Scientist: The target is the CRISPR-associated protein Cas2 from Campylobacterales, possibly just one domain of it, and the binder is a nanobody.

Target sequence: MENIELVVILDVENLKDKEKFEKHLKKEGFNIVPEEEFVYTGISSTTTFSTKAYILEVFKKGLQKTEFDSCNMVFLLNETPYPPYIYDKTTNDFEEVK

Starting nanobody: EVQLVESGGGLVQPGRSLTLSCAASGFTVISYRMGWYRQAPGKQRELVAAILATRPRYADSVKGRFTISRDNAKNSIYLQMNSLRPEDTALYYCARTLSDRSDSPNAVWGQGTQVTVSS

This is the structural model for those sequences.
């Protein structure tokens, strides 16, 4: 099974502790893209289905470590885009934009 | 191949409105961060508005006057510019960008459409 290259792009508003958030992401295997802001890369060696679930969980947990007003997320797996997600503060989870 | 084609620029009087359009091909606009940038002569290119998923964001200088929107069926984004001022004069670019950065090597740019606001 070949590796899946990930790119995760966030539009996050008023993130209070970016350092804490990014420390969590690095611990979970994501790298910061140096020429961008709130763009992260990684590599997965499992299925696209499991990889999507992992991205959603890691980024949810990272955001929950700090205060923020809103977050939208898109990601690419091997350059294939997926539907975007919006963090819903009432459920404390990402919801897919249909 | 990925392409962005802007249209709708022109010469308008202060206080008037103008709508810019950007048609995308080679990718779907809903799945990416899309934005409008502008560059006035002698200035750096700057973010005007961006949209990711359902949330628009705006530069402070255009808040309340400009509205970014997306039409997924037409695979296009728009910039409605109201209450135009001479300082809005610039070459306006549609872009697919990863972040707000106007100097990103990862961005895909259109060729731009000129907006001139003058008496």
């Amino acid at each position: 099974m070949e590796n899946i290259e990930l790119v995760v792009i966030l539009d996050v508003e008023n993130l209070k502790d970016k350092e804490k958030f990014e420390k969590h992401l690095k611990k979970e295997g994501f790298n910061i893209v140096p020429e961008e802001e709130f763009v992260y890369t990684g590599i997965s060696s499992t299925t696209t289905f499991s990889t999507k679930a992992y991205i959603l969980e890691v980024f949810k947990k990272g955001l929950q470590k700090t205060e923020f007003d809103s977050c939208n997320m898109v990601f690419l797996l091997n350059e294939t885009p997926y539907p975007p997600y919006i963090y819903d503060k009432t459920t404390n989870d990402f919801e897919e934009v249909k | 191949e990925v392409q962005l084609v802007e249209s709708g620029g022109g010469l308008v009087q202060p206080g008037r409105s103008l709508t810019l359009s950007c048609a995308a091909s080679g990718f779907t606009v809903i799945s990416y961060r899309m934005g409008w940038y502008r560059q006035a002569p002698g200035k750096q290119r700057e973010l005007v508005a961006a949209i990711l998923a359902t949330r628009p964001r705006y530069a402070d200088s255009v808040k309340g006057r400009f509205t970014i929107s997306r039409d997924n069926a037409k695979n296009s984004i728009y910039l409605q510019m109201n209450s135009l001022r001479p300082e809005d004069t610039a070459l306006y670019y549609c872009a697919r960008t990863l972040s707000d950065r106007s100097d990103s090597p990862n961005a895909v740019w259109g060729q731009g459409t000129q907006v001139t606001v003058s008496s």

Where do they meet?

Colleague: On a set of target strands and their neighbouring loops. All structures and outcomes here come from computation, not measurement. Numbering runs sequentially along each chain, without an antibody scheme.

The binder's CDR1 rests against target Leu76 and Pro81. CDR2 covers target Asn72, Val74, Pro84 and Ile86 and reaches the acidic Asp11 and Glu13. CDR3 touches target Ile9 and Val39 and hydrogen-bonds to an acidic loop around Glu36.

Scientist: What does R55T in CDR2 do?

Colleague: Predicted affinity rises, and this variant becomes the current lead. Arg55 forms salt bridges with target Asp11 and Glu13, plus hydrogen bonds to Ser70 and the Asp11 backbone. Threonine trades these for a hydrogen bond to target Asn72. Binder Leu52 also gains contact with target Met73, although binder Asp100 comes near the like-charged target Asp11. The shorter side chain may let CDR2 settle better, and exposed salt bridges often contribute little because water competes for the charges.

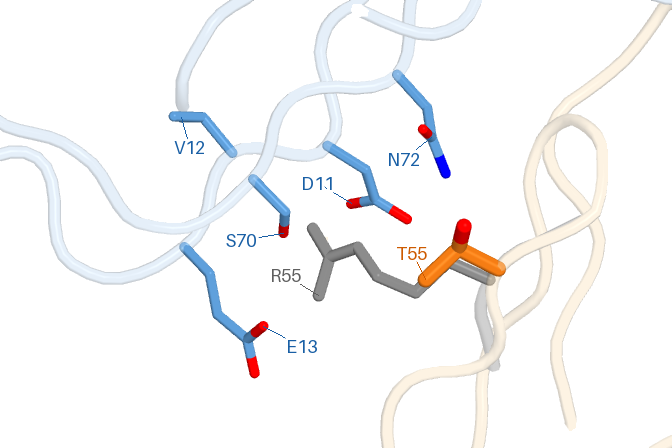
R55T is shown with the old side chain in gray, the new in orange, and target Asp11, Glu13, Ser70 and Asn72 in blue. These views use one predicted model apiece and draw its polar contacts as dashes; some don't hold up in repeat predictions, and the text doesn't count them.

Scientist: And Y32V in CDR1?

Colleague: It is expected to hurt badly. Tyr32 lies against target Leu76 and Pro81, whereas the valine variant has no reliable modelled pose. Aromatic rings pack well on proline and leucine, and valine is probably too short to cover both.

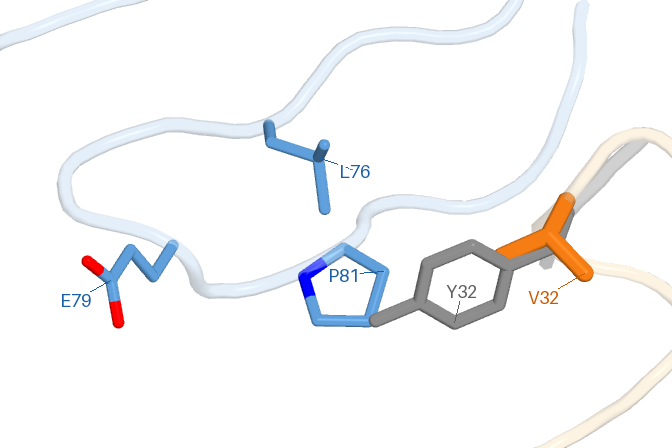
Y32V is shown beside target Leu76, Glu79 and Pro81.

Scientist: What about A53W in CDR2?

Colleague: Predicted affinity falls sharply. The alanine methyl nestles among target Asn72, Pro84 and Ile86. With tryptophan the nanobody cannot be placed with confidence, which suggests too little room for a large ring despite the partly hydrophobic surroundings.

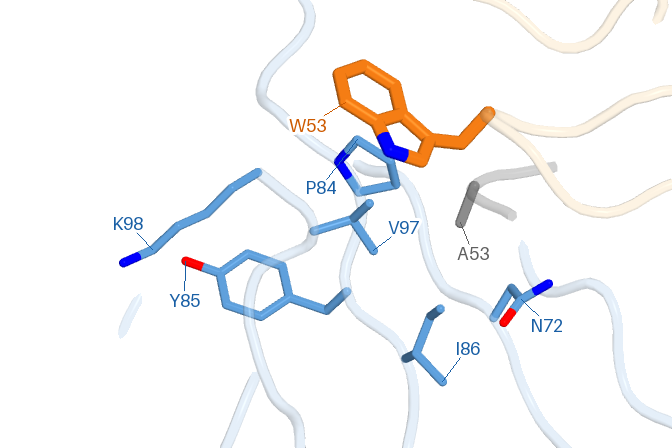
A53W appears with target Asn72, Pro84, Ile86 and Val97.

Scientist: How does S99I in CDR3 fare?

Colleague: There is a large fall in predicted affinity. Ser99 touches target Glu36 and Glu37, hydrogen-bonding to the former and to the backbone of the latter. Isoleucine has no hydroxyl and branches close to the main chain, which may suit this loop arrangement poorly, but there is no dependable pose to check.

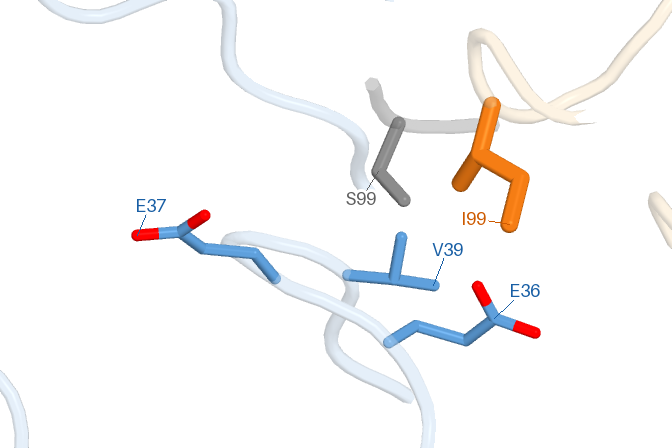
S99I is drawn with target Glu36, Glu37 and Val39.

Scientist: Further along that loop, what does S104Y do?

Colleague: It is expected to hurt considerably. Ser104 hydrogen-bonds to target Glu36, and the variant yields no convincing complex. Tyrosine keeps a hydroxyl but holds it much farther out, probably beyond where that bond can form.

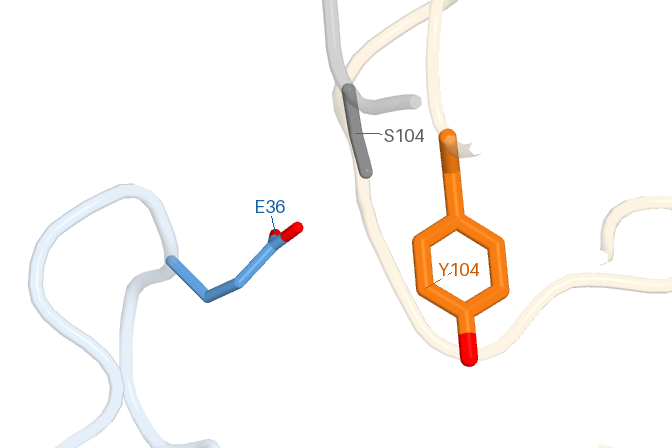
S104Y is shown near target Glu36.

Scientist: What happens with A53Y+S104N?

Colleague: Predicted affinity falls steeply, and the binding mode becomes uncertain. Tyrosine may crowd the space Ala53 occupies by target Asn72, Pro84 and Ile86, while asparagine may disturb the bond from Ser104 to target Glu36. Their effects cannot be separated here.

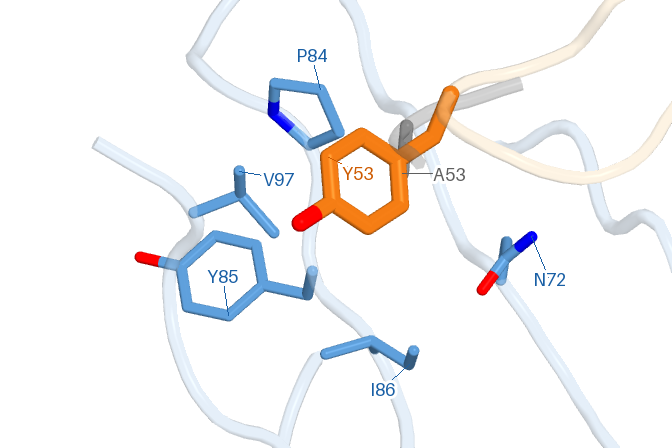
The A53Y mutation is shown with target Asn72, Pro84, Ile86 and Val97.

Scientist: And R101N in CDR3?

Colleague: That is expected to help, so the current lead now carries R55T+R101N. In the preceding lead, Arg101 only rests against target Glu36, while asparagine hydrogen-bonds to the backbone of target Glu35. Binder Asp100 also loses its unfavorable approach to target Asp11, though binder Ser99 gives up its bond to the target Glu37 backbone. A short, well-placed amide seems to serve this acidic loop better than a long, positive side chain.

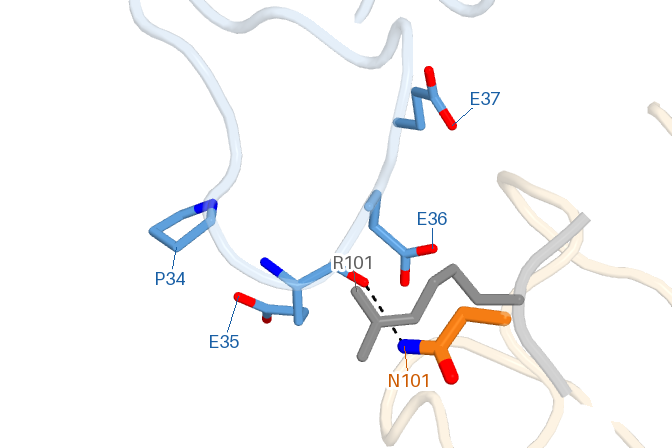
R101N is drawn beside target Pro34, Glu35, Glu36 and Glu37.

Scientist: What does S99Y do on that background?

Colleague: Predicted affinity falls a long way. Ser99 still hydrogen-bonds to target Glu36 and touches Glu37, and no trustworthy pose emerges with tyrosine. The ring may be hard to accommodate as this particular lead sits on the target.

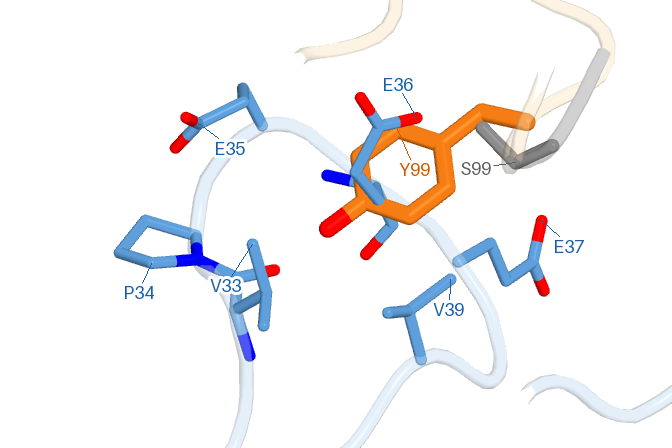
The S99Y variant is laid onto the earlier design's pose, with target Val33, Glu36, Glu37 and Val39.

Scientist: How about R33K+A53Y, spanning CDR1 and CDR2?

Colleague: The pair is expected to hurt greatly. Binder Arg33 only grazes target Ile9, while Ala53 fits against target Asn72, Pro84 and Ile86. The variant's placement is unresolved. Crowding at position 53 would match the earlier variants, but the lysine may contribute too.

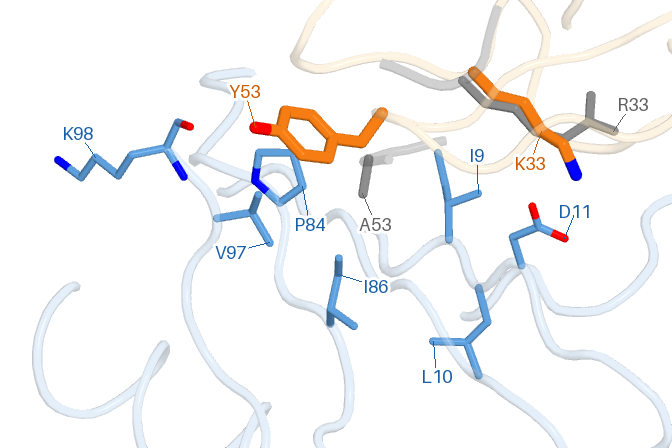
R33K+A53Y is shown with target Ile9, Asp11, Pro84 and Ile86.

Scientist: What about N101L?

Colleague: Predicted affinity falls markedly. Leucine leans on target Glu36 but loses the asparagine's hydrogen bond to the Glu35 backbone, and binder Ser99 stops packing against target Glu36. Since leucine and asparagine are of broadly similar size, polarity probably matters here. Like arginine in the earlier lead, leucine offers contact without that bond.

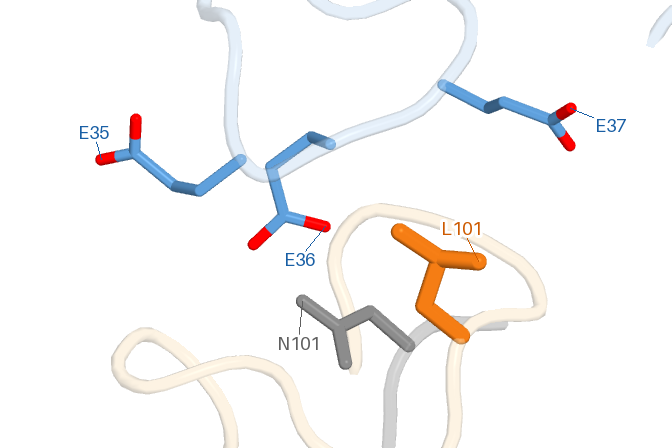
N101L appears beside target Glu35, Glu36 and Glu37.

Scientist: And S99H?

Colleague: It is expected to hurt severely. Serine's contacts with target Glu36 and Glu37 give way to a complex too uncertain to interpret. Histidine can form hydrogen bonds, so that ability alone appears insufficient to replace serine in this lead.

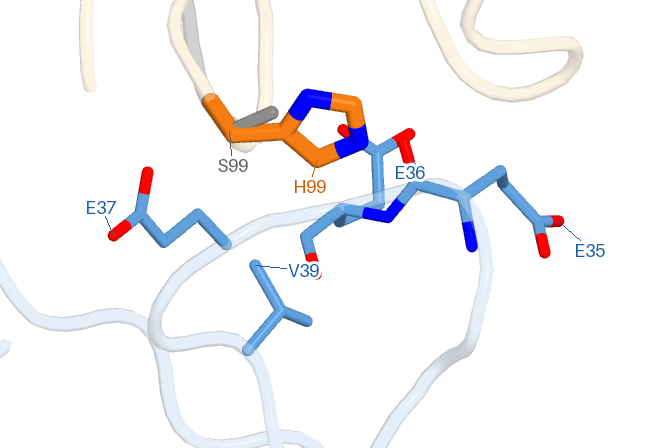
The S99H variant is overlaid on the earlier design's pose, with target Glu35, Glu36, Glu37 and Val39.

Scientist: What does T55Q+S99Y do?

Colleague: Predicted affinity rises, and both mutations join Asn101 in the current lead. Gln55 lies against target Asp11 and Asn72. The threonine's hydrogen bond to Asn72 goes, but binder Thr54 now makes one. Tyr99 gives up serine's hydrogen bond and spreads over target Val33, Glu36 and Val39, where the valines offer its ring a nonpolar surface.

Elsewhere, binder Leu52 gains contact with target Ile9, and binder Asp100 makes a backbone hydrogen bond to target Glu36. Binder Arg57 loses its packing on target Asp11, as does binder Leu98 on target Glu36 and Val39.

S99Y alone is expected to hurt badly, so Gln55 may allow a shifted fit that accommodates the ring. Without a variant carrying T55Q alone, the gain belongs to the pair.

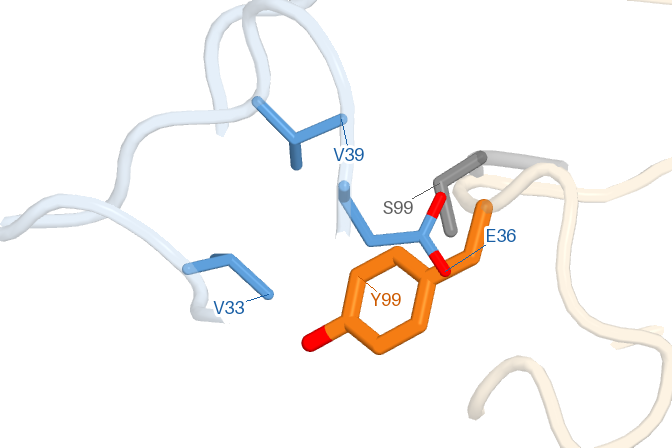
S99Y is shown with the old binder laid onto the new pose, beside target Val33, Glu36 and Val39.

Scientist: How does A53Y+N106Y fare?

Colleague: Predicted affinity falls heavily. In the current lead, Ala53 touches target Asn72 and Pro84, and Asn106 in CDR3 hydrogen-bonds to target Glu79. No credible pose remains with both tyrosines. Bulk at position 53 is again a suspect, though losing the Glu79 bond could also matter.

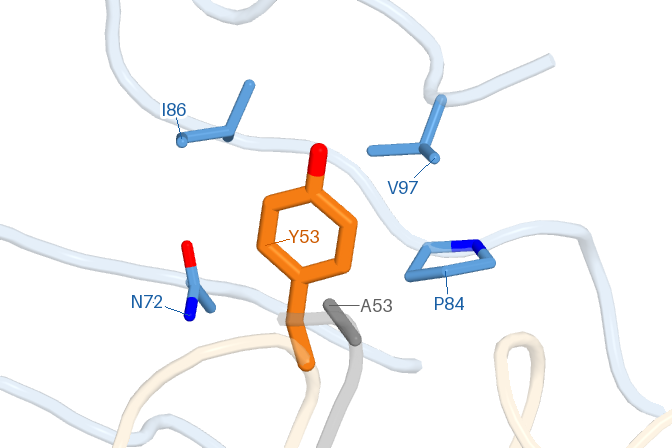
The A53Y mutation is drawn among target Asn72, Pro84, Ile86 and Val97.

Scientist: What about L98K in CDR3?

Colleague: It is expected to hurt a great deal. Leu98 makes a hydrophobic contact with target Ile9, and the lysine variant cannot be positioned reliably. Although the site has many acidic residues, placing a charge against this nonpolar spot probably costs more than it returns.

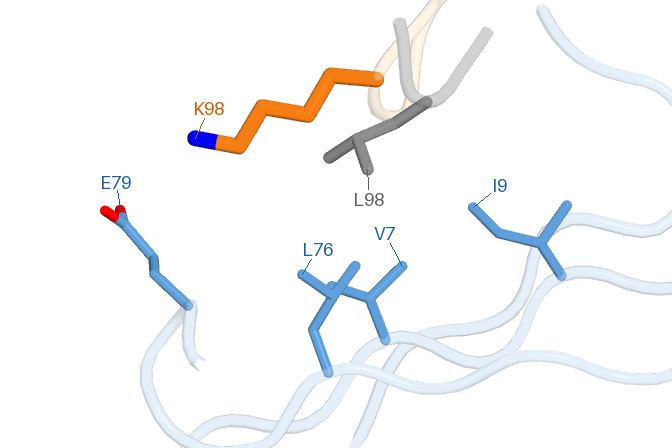
L98K is shown with target Val7, Ile9, Leu76 and Glu79.

Scientist: And Y32D+Y99F?

Colleague: Predicted affinity falls far below that of the current lead, with no clear binding mode. Aspartate puts a charge where Tyr32 covers target Leu76 and Pro81. Phenylalanine keeps the ring that meets target Val33, Glu36 and Val39 but drops its hydroxyl. Given Y32V, position 32 is the likelier cause, but Y99F is not assessed on its own.

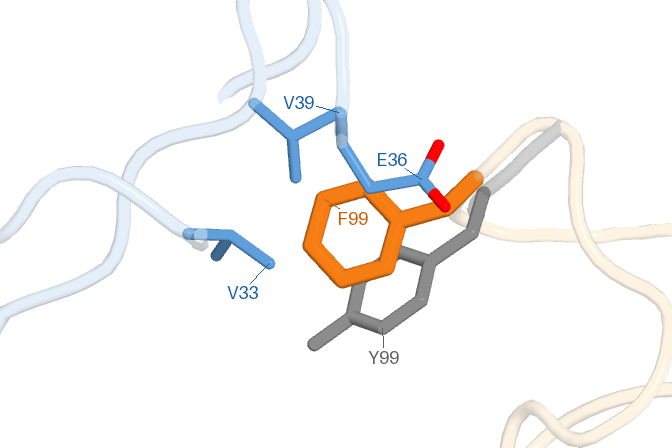
Y99F is shown with the variant laid onto the earlier design's pose, near target Val33, Glu36 and Val39.

Scientist: What does D100N in CDR3 do?

Colleague: It is expected to hurt substantially. Asparagine keeps the backbone hydrogen bond to target Glu36 and removes the like-charge pairing with it, so the local contacts do not explain the result. Farther off, binder Ile30 and Leu98 gain contacts with target Pro84 and Leu76, respectively. However, binder Leu52 stops packing against target Asn72 and Met73, and binder Thr54 loses its bond to Asn72. The cost may lie in a loosened CDR2.

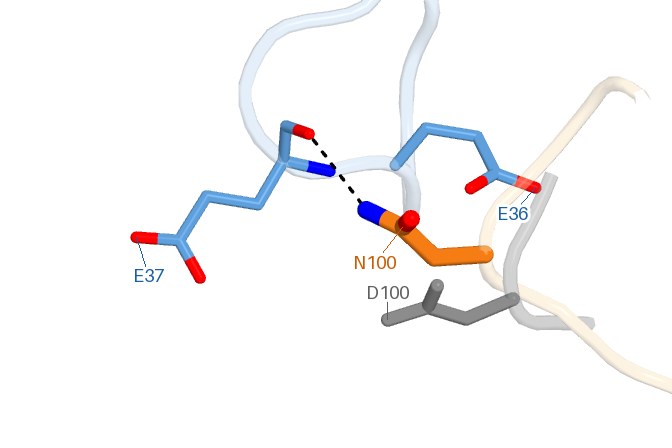
D100N is drawn beside target Glu36 and Glu37.

Scientist: How about S31V in CDR1?

Colleague: Predicted affinity falls sharply. Ser31 sits against target Pro81, and with valine the arrangement of the complex is in doubt. A branched side chain may be too bulky there, though the contacts do not settle the reason.

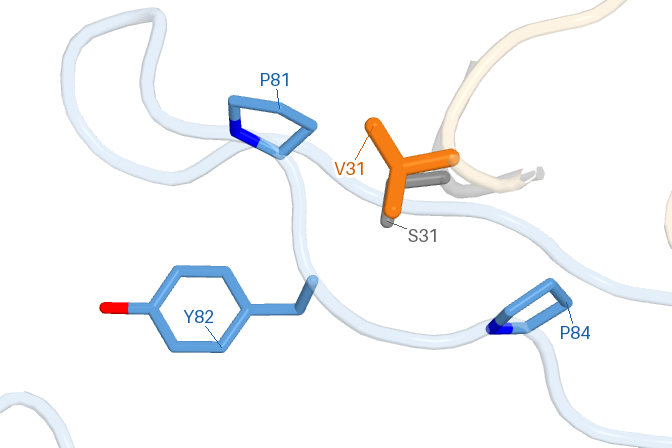
S31V appears with target Pro81, Tyr82 and Pro84.

Scientist: Which design comes out best overall?

Colleague: The one carrying R55Q+S99Y+R101N relative to the start. Its predicted affinity is far higher than the starting nanobody's, and its interface is modelled with moderate confidence.

Final nanobody: EVQLVESGGGLVQPGRSLTLSCAASGFTVISYRMGWYRQAPGKQRELVAAILATQPRYADSVKGRFTISRDNAKNSIYLQMNSLRPEDTALYYCARTLYDNSDSPNAVWGQGTQVTVSS

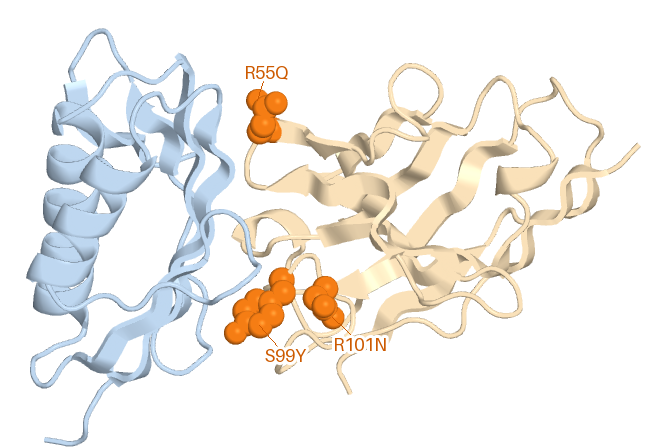
The whole final complex is shown with the target in pale blue, the binder in pale orange, and side chains that differ from the start as orange spheres.

Scientist: So what does this target want from a binder?

Colleague: The predictions favor close nonpolar packing bordered by hydrogen bonds. In CDR1, that means a small Ser31 and an aromatic Tyr32 at the target's Leu76 and Pro81 patch. In CDR2, hydrophobic Leu52 covers target Ile9, Met73 and Val74, and Ala53 stays small. The neutral, polar Thr54 and Gln55 meet target Asn72, while binder Arg57 keeps a salt bridge to target Asp11.

In CDR3, they favor hydrophobic Leu98 on target Ile9, and Tyr99 over target Val33 and Val39 when binder Gln55 accompanies it. Binder Asp100 and Asn101 hold target Glu36 through backbone hydrogen bonds, and binder Asn106 offers a polar partner to target Glu79.

The predictions argue against large rings at binder positions 53 and 104, valine at 31, loss of the ring at 32, lysine at 98, asparagine at 100, leucine at 101, and replacing Ser99 with a bulkier residue while Thr55 remains. They also suggest that charge matching alone is a poor guide to this acidic site, where neutral polar side chains are favored over arginine at both 55 and 101.